The target is a YCII-related domain-containing protein from Sphingomonadales. Its binding site spans helices, strands and loops, mixing charged side chains with prolines and aromatic rings.

Target sequence: MNTSNKRALRVAVHVPVAPATLAALLGGHRGALEDDPVMARMLAILRAPGALGDFGVYHGVAEIGLGWETFAPSPDANPTLGSAGQIEHSPTVTLVSWIPAEAPAEAIDGALAALMDAHPWEVPVIEVTETRLLVRG

Starting binder, a nanobody: QLQLVESGGGLVQPGGSLRLSCEASGFSVGTSDMYWYRQAPGKQRELVAFINRGGRINYADSVKGRFTISRDNAKNTVYLQMNSLRPEDTAIYYCVTAQIDRPFADNYWGKGTPVTVSS

The two are predicted to dock like this:
């Protein structure tokens, strides 16, 4: 049995979801991920043929985190909901996946561009970090 | 009040075609992200197609080349043209919009229109 280090890019996407989606997920109803159109778009990108989440015999591999984004709109903001200058909490799912470092550059760039294009916020939080995964064999 | 009303479903033989319509009120389809979902009996809902506010279109792999999403902003309506229908396309089809207005994202669903593909 051999253990080796596989270089990868760790991609973390912070996805806004409906309050009902977060509530259902916290209640253990994991199918709610598929019923949220924004989250469904992100999952479709993850599951498309390509390098994102590709672990060989498993594809579309991701970790899911549940929570909230918190922020204060600028006093100059013209918010549709909430009040300018008040602290807000936005239901958010964190989608974490990985791209093998040896994937073709165009596949890496295509996956990242698709995630950016699908994100509904004008200032999205998408993190890309170089990492190593311990793998067998 | 946001409303989505689907129509155009029905019974059709394999290989046939149907055109679904989704008439929206209370918002503009031209400035919204619009989706078609389907749910077959006993299965989870499946995203079939979407068209975003910028006009970008995507399809589920299972329907690529057979289904076409489009919209008519003057009629505030989104369409799903379904060609080469198969029994596995049998489902209730839902029109959906995600209204994204920070700090919240709210999802709105129509009541659905049933499609049956059967001999």
């Amino acid at each position: 049995m051999n253990t080796s280090n596989k270089r990868a890019l760790r991609v973390a996407v912070h996805v806004p979801v409906a309050p009902a989606t977060l509530a259902a997920l916290l209640g253990g109803h994991r199918g709610a991920l598929e019923d949220d159109p924004v989250m469904a778009r992100m999952l479709a990108i993850l599951r498309a043929p390509g390098a994102l989440g590709d672990f060989g015999v498993y594809h579309g591999v991701a970790e899911i985190g549940l929570g909230w984004e918190t922020f204060a709109p600028s006093p100059d903001a013209n918010p549709t909901l909430g009040s300018a200058g008040q602290i807000e909490h936005s239901p958010t799912v964190t989608l974490v996946s990985w791209i093998p470092a040896e994937a073709p550059a165009e596949a890496i760039d295509g996956a990242l561009a698709a995630l950016m294009d699908a994100h509904p916020w004008e200032v999205p939080v998408i993190e890309v970090t170089e990492t190593r995964l311990l793998v067998r064999g | 009040q946001l409303q989505l009303v689907e129509s155009g479903g029905g019974l059709v033989q394999p290989g046939g075609s149907l055109r679904l319509s989704c008439e929206a009120s209370g918002f503009s389809v031209g400035t919204s992200d619009m989706y078609w979902y389907r749910q077959a009996p006993g299965k989870q809902r499946e995203l079939v197609a979407f068209i975003n506010r910028g006009g970008r279109i995507n399809y589920a792999d299972s329907v690529k080349g057979r289904f076409t999403i489009s919209r008519d902003n003057a009629k505030n309506t989104v369409y799903l043209q379904m060609n080469s229908l198969r029994p596995e396309d049998t489902a209730i089809y839902y029109c959906v919009t995600a209204q994204i207005d920070r700090p919240f994202a709210d999802n709105y669903w129509g009541k659905g229109t049933p499609v049956t593909v059967s001999s």

Numbering runs sequentially along each chain, not by an antibody scheme, and every replacement is in the binder. All structures and outcomes come from computation, not experiment.

## Mutant 1

Q: If the binder carried D33F and R102K, would its predicted binding get stronger?

A: No, it is predicted to weaken. In the parent sequence, D33 in CDR1 and R102 in CDR3 form salt bridges with target R41 and E69, respectively. The mutant cannot be placed reliably, so the cause stays open.

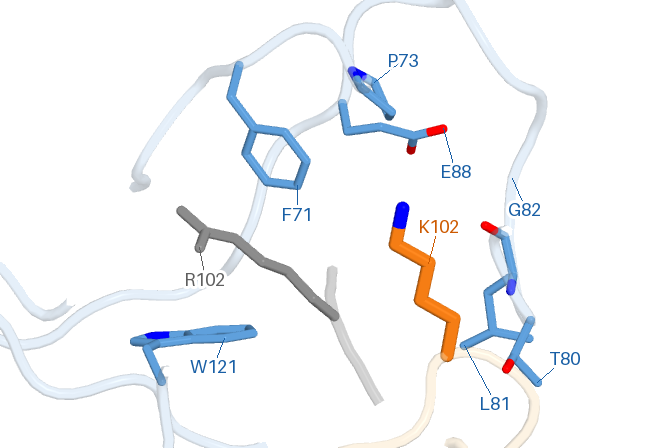
R102K, overlaid on the parent pose near target F71, E88 and W121, with the old side chain gray, the new orange and the target blue. Dashes in these pictures mark polar contacts in a single prediction; some don't hold up in repeat predictions, and the text doesn't count them.

## Mutant 2

Q: Are F50Y and R102N tolerated without loss of predicted affinity?

A: No, predicted affinity is lost. The parent's F50, in CDR2, rests against target R41, and its R102 lies against target F71 and W121 while pairing with E69. Losing that charge may hurt, but the mutant's pose is uncertain and neither replacement is isolated.

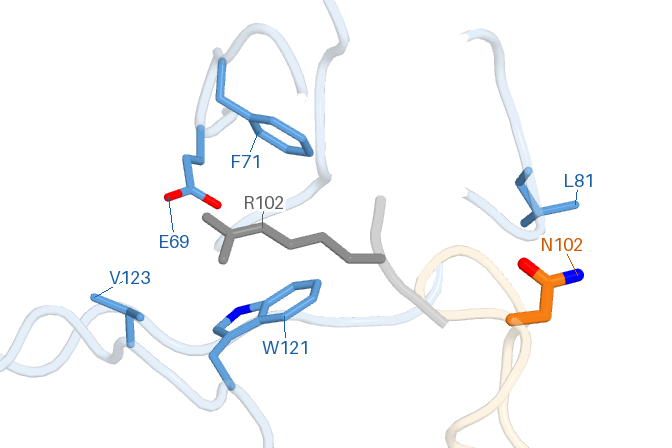
R102N, overlaid on the parent pose near target E69, F71 and W121.

## Mutant 3

Q: Is this binder improved by P103R?

A: It appears so; predicted binding is far stronger. The CDR3 proline contacts target F71, L81, E88 and S90. Arginine takes over the salt bridge to target E69 from binder R102, lies against F71 and W121, and hydrogen-bonds to the backbone of W121 and V123. Its long, positive side chain seems to suit an acid flanked by rings. Binder F104 also gains contact with target E88, H89 and S90. This becomes the parent sequence.

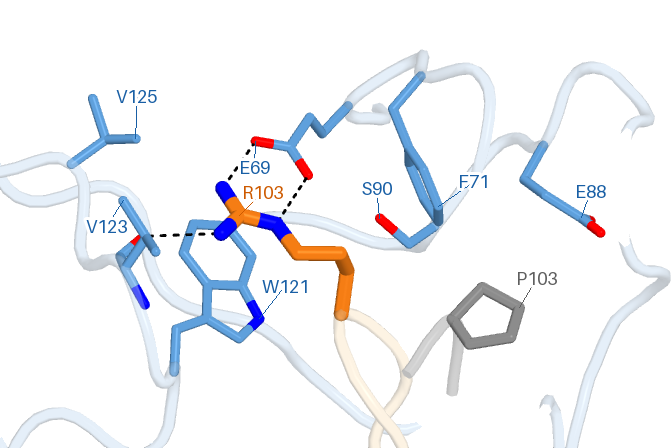
P103R with target E69, F71, W121 and V123.

## Mutant 4

Q: True or false: with V96I, the binder is predicted to bind less well than the parent sequence.

A: False; it is predicted to bind about as well. Either CDR3 side chain rests on target P37, so the extra carbon seems to add little. V96 stays.

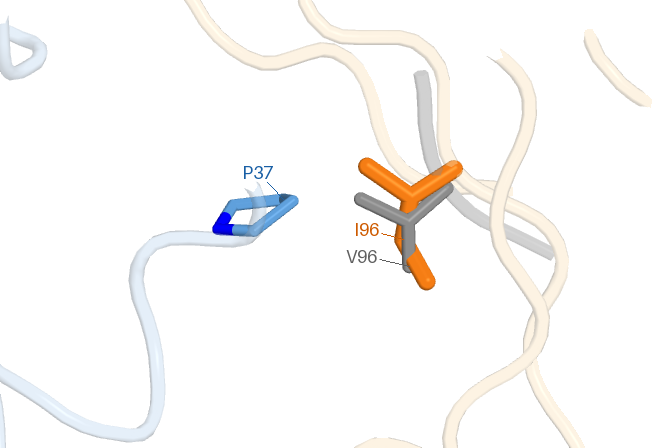
V96I beside target P37.

## Mutant 5

Q: If the binder carried Y35P, would its predicted binding get stronger?

A: No, it is expected to weaken. The CDR1 tyrosine sits against target P37, which proline only grazes. Proline may also strain the local backbone. Y35 stays.

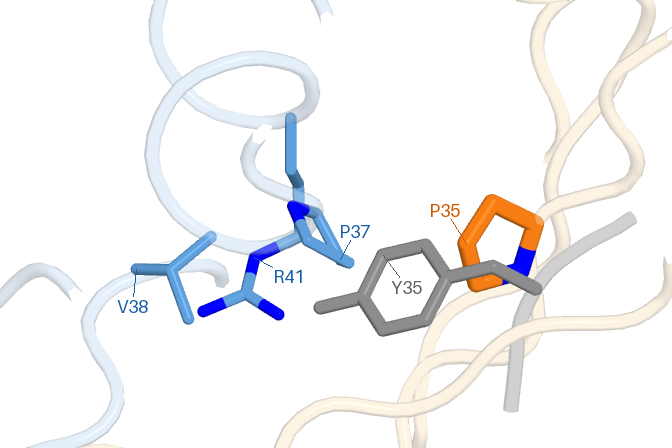
Y35P with target P37, V38 and R41.

## Mutant 6

Q: Is G54R tolerated without loss of predicted affinity?

A: Yes, and predicted affinity even improves greatly. The CDR2 glycine makes no lasting contact, whereas arginine reaches target E122 in a salt bridge, a likely source of the gain. Binder F50 also meets target A118, and binder N52 hydrogen-bonds to the backbone of target D117. G54R joins the parent sequence.

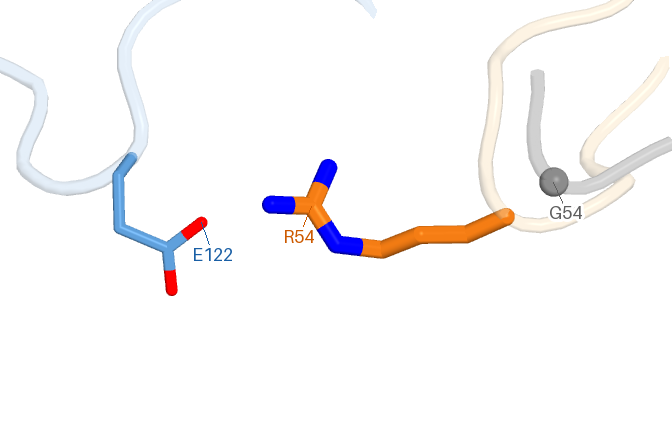
G54R beside target E122.

## Mutant 7

Q: Is this binder improved by N58L and N107D?

A: It appears not; predicted binding worsens sharply. In CDR2, leucine trades a hydrogen bond with target R41 for contact with I45. In CDR3, aspartate turns a hydrogen bond with target D36 into a probable repulsion between acids. The binder shifts on the target, and either replacement could be responsible. Neither is kept.

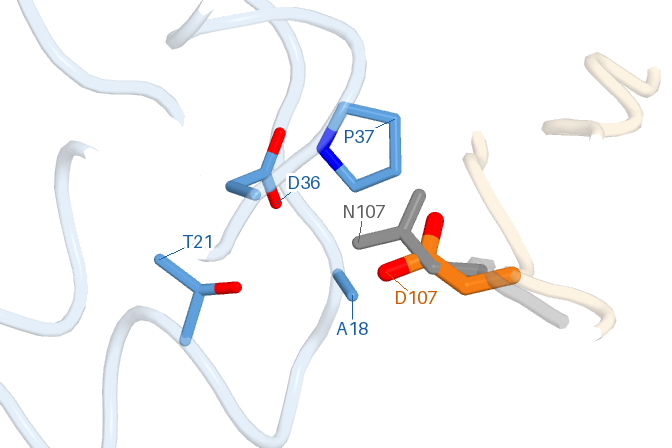
N107D with target D36 and P37.

## Mutant 8

Q: True or false: with R56G and R102G, predicted binding falls below that of the parent sequence.

A: True, it is predicted to bind less well. Glycine at CDR2 position 56 gives up packing and a salt bridge with target D117. Binder R102 only brushes target P73, E88 and W121, and glycine retains just a trace of the last contact. Both arginines stay.

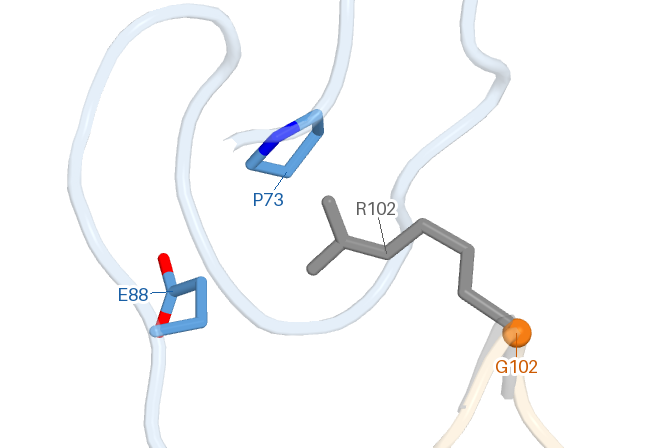
R102G with target P73 and E88.

## Mutant 9

Q: If the binder carried R102G alone, would its predicted binding get stronger?

A: No, it is predicted to weaken, so the previous loss need not come from R56G. The faint contacts of R102 explain little, though binder F50 also leaves target A118. Arginine may supply useful charge near target acids, and it stays.

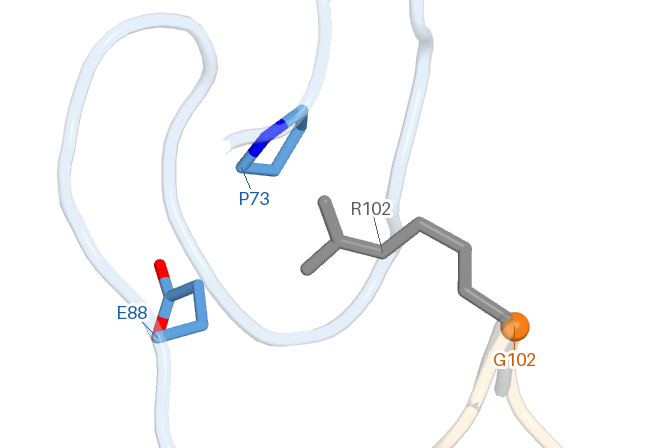
R102G near target P73 and E88.

## Mutant 10

Q: Are Y35R and I100H tolerated without loss of predicted affinity?

A: No, much predicted affinity is lost. Binder Y35 and I100, in CDR1 and CDR3, cover target P37 and P120, respectively. More polar side chains may suit these prolines poorly, but no dependable pose emerges to show it. Neither is kept.

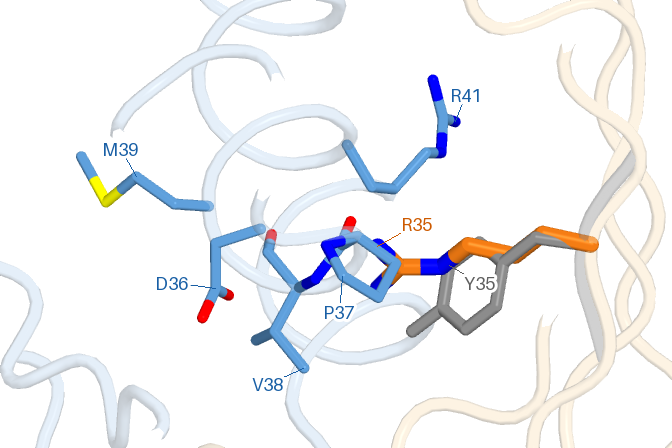
Y35R, overlaid on the parent pose near target D36, P37 and R41.

## Mutant 11

Q: Is this binder improved by Y35L?

A: It appears not; computed binding worsens. Leucine still meets target P37 and adds R41, but framework residues Y37 and L47 lose their respective contacts with those same target residues. Tyrosine may better support the surrounding packing, and it stays.

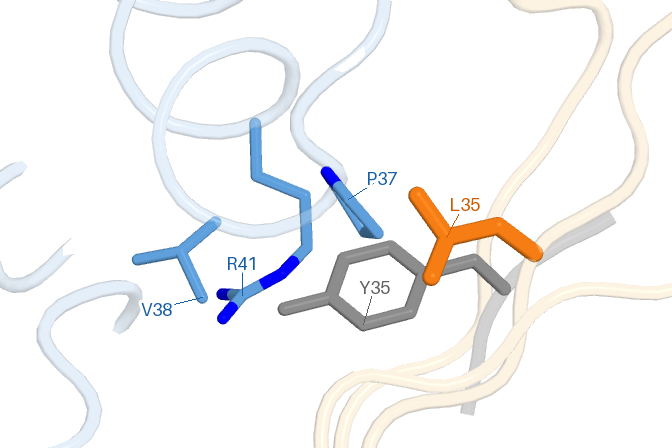
Y35L with target P37, V38 and R41.

## Mutant 12

Q: True or false: with R56K, the binder is no longer predicted to bind as well as the parent sequence.

A: False; predicted binding is about equal. Lysine lies against target D117 without the salt bridge, which suggests that this bridge is dispensable. R56 stays.

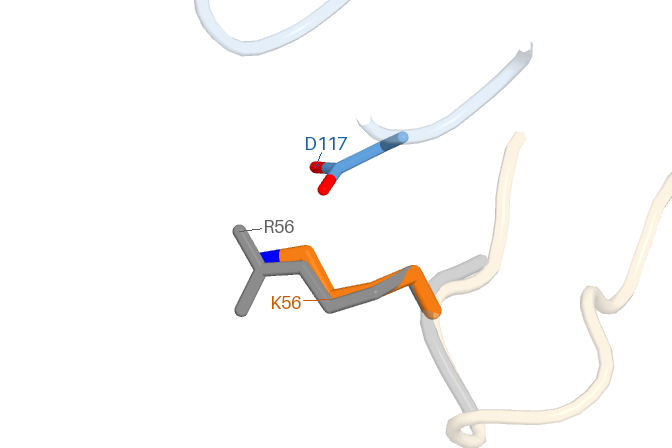
R56K beside target D117.

## Mutant 13

Q: If the binder carried R102Y, would its predicted binding get stronger?

A: No, it is expected to weaken instead. Tyrosine settles against target F71 and P73, where arginine makes only glancing contact with the site. However, binder N58 leaves target R41 and binder F50 leaves target A118. As with glycine, the missing positive charge may matter. R102 stays.

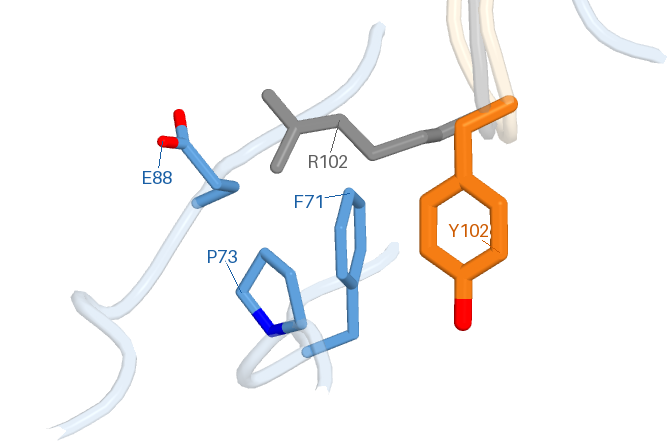
R102Y with target F71, P73 and E88.

## Mutant 14

Q: Is N58R tolerated without loss of predicted affinity?

A: No, predicted affinity drops. Asparagine hydrogen-bonds to target R41, while arginine merely skims target I45 and A114. Like leucine earlier, it gives up that bond, and its charge may be unwelcome near R41. N58 stays.

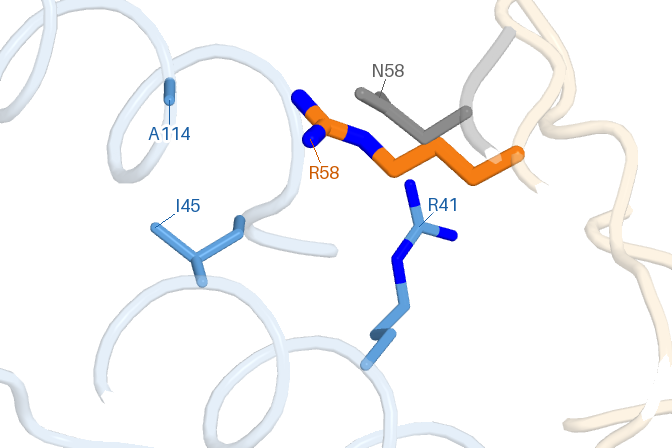
N58R with target R41, I45 and A114.

## Mutant 15

Q: Is this binder improved by D101I?

A: It appears not; predicted binding hardly changes. Neither side chain at this CDR3 position holds a steady contact with the target. The replacement is not kept.

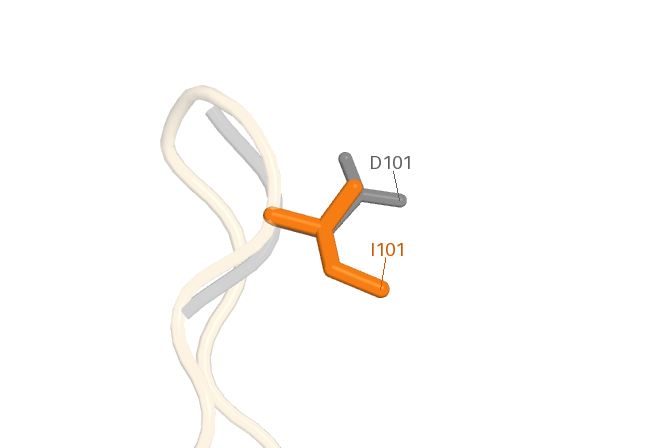
D101I, with no target residue close enough to draw.

## Mutant 16

Q: True or false: with N52T and D101T, the binder is predicted to bind less well than the parent sequence.

A: False; it is now predicted to bind better. In CDR2, T52 loses the hydrogen bond to the backbone of target D117 and only grazes R41, while position 101 still has no steady contact. Target R41, however, gains a salt bridge with binder D33, plus packing and a hydrogen bond with binder Y35. The benefit may therefore be indirect, and neither replacement can be credited alone. Both join the parent sequence.

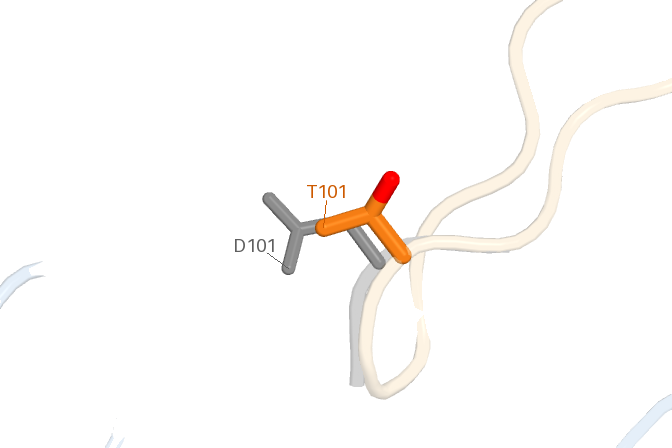
D101T, with no target residue near enough to show.

## Mutant 17

Q: If the binder carried A105S, would its predicted binding get stronger?

A: No, it is predicted to stay about the same. Both small CDR3 side chains fit against target P16 and V17, and the hydroxyl gains no hydrogen bond to the target. A105 stays.

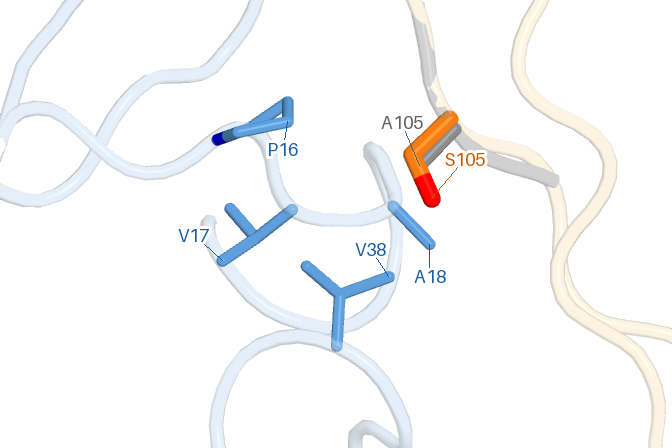
A105S with target P16, V17, A18 and V38.

## What this target wants

The best design overall is mutant 16, which carries N52T, G54R, D101T and P103R and is predicted to bind far better than the start.

Final sequence: QLQLVESGGGLVQPGGSLRLSCEASGFSVGTSDMYWYRQAPGKQRELVAFITRRGRINYADSVKGRFTISRDNAKNTVYLQMNSLRPEDTAIYYCVTAQITRRFADNYWGKGTPVTVSS

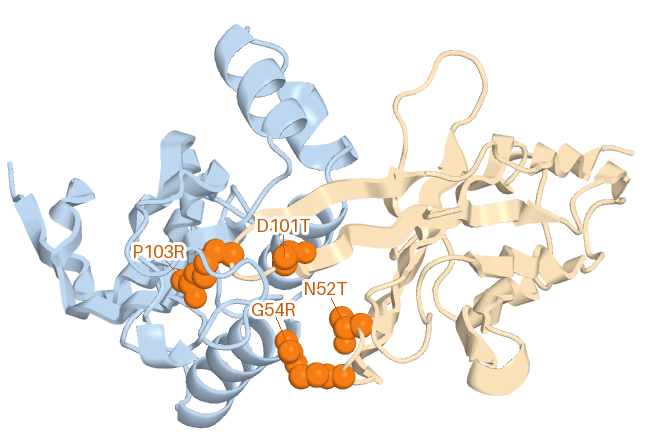
The final complex, with the target pale blue, the binder pale orange and side chains that differ from the start as orange spheres.

Above all, the predictions favor arginine at binder positions 103 and 54. R103 joins target E69 and the neighboring rings. R54 initially pairs with target E122, but in the confidently modelled final complex it hydrogen-bonds to the backbone of target D117 and H119, despite the like charge of nearby R41.

They also favor tyrosine at binder position 35, against target P37 and R41, and arginine at 102, which finally pairs with target E88. Threonines at 52 and 101 help as a pair, and asparagine is preferred at 58, although it shows no steady final contact. Binder D33 and N107 provide polar partners for target R41 and D36, while binder I100 and F104 supply nonpolar packing.

Conservative replacements at binder positions 56, 96 and 105 make little predicted difference. The predictions argue against replacing binder Y35, N58 or R102. Less certainly, since the evidence comes from paired replacements, they also disfavor a polar residue at 100 and an acid at 107, facing target D36.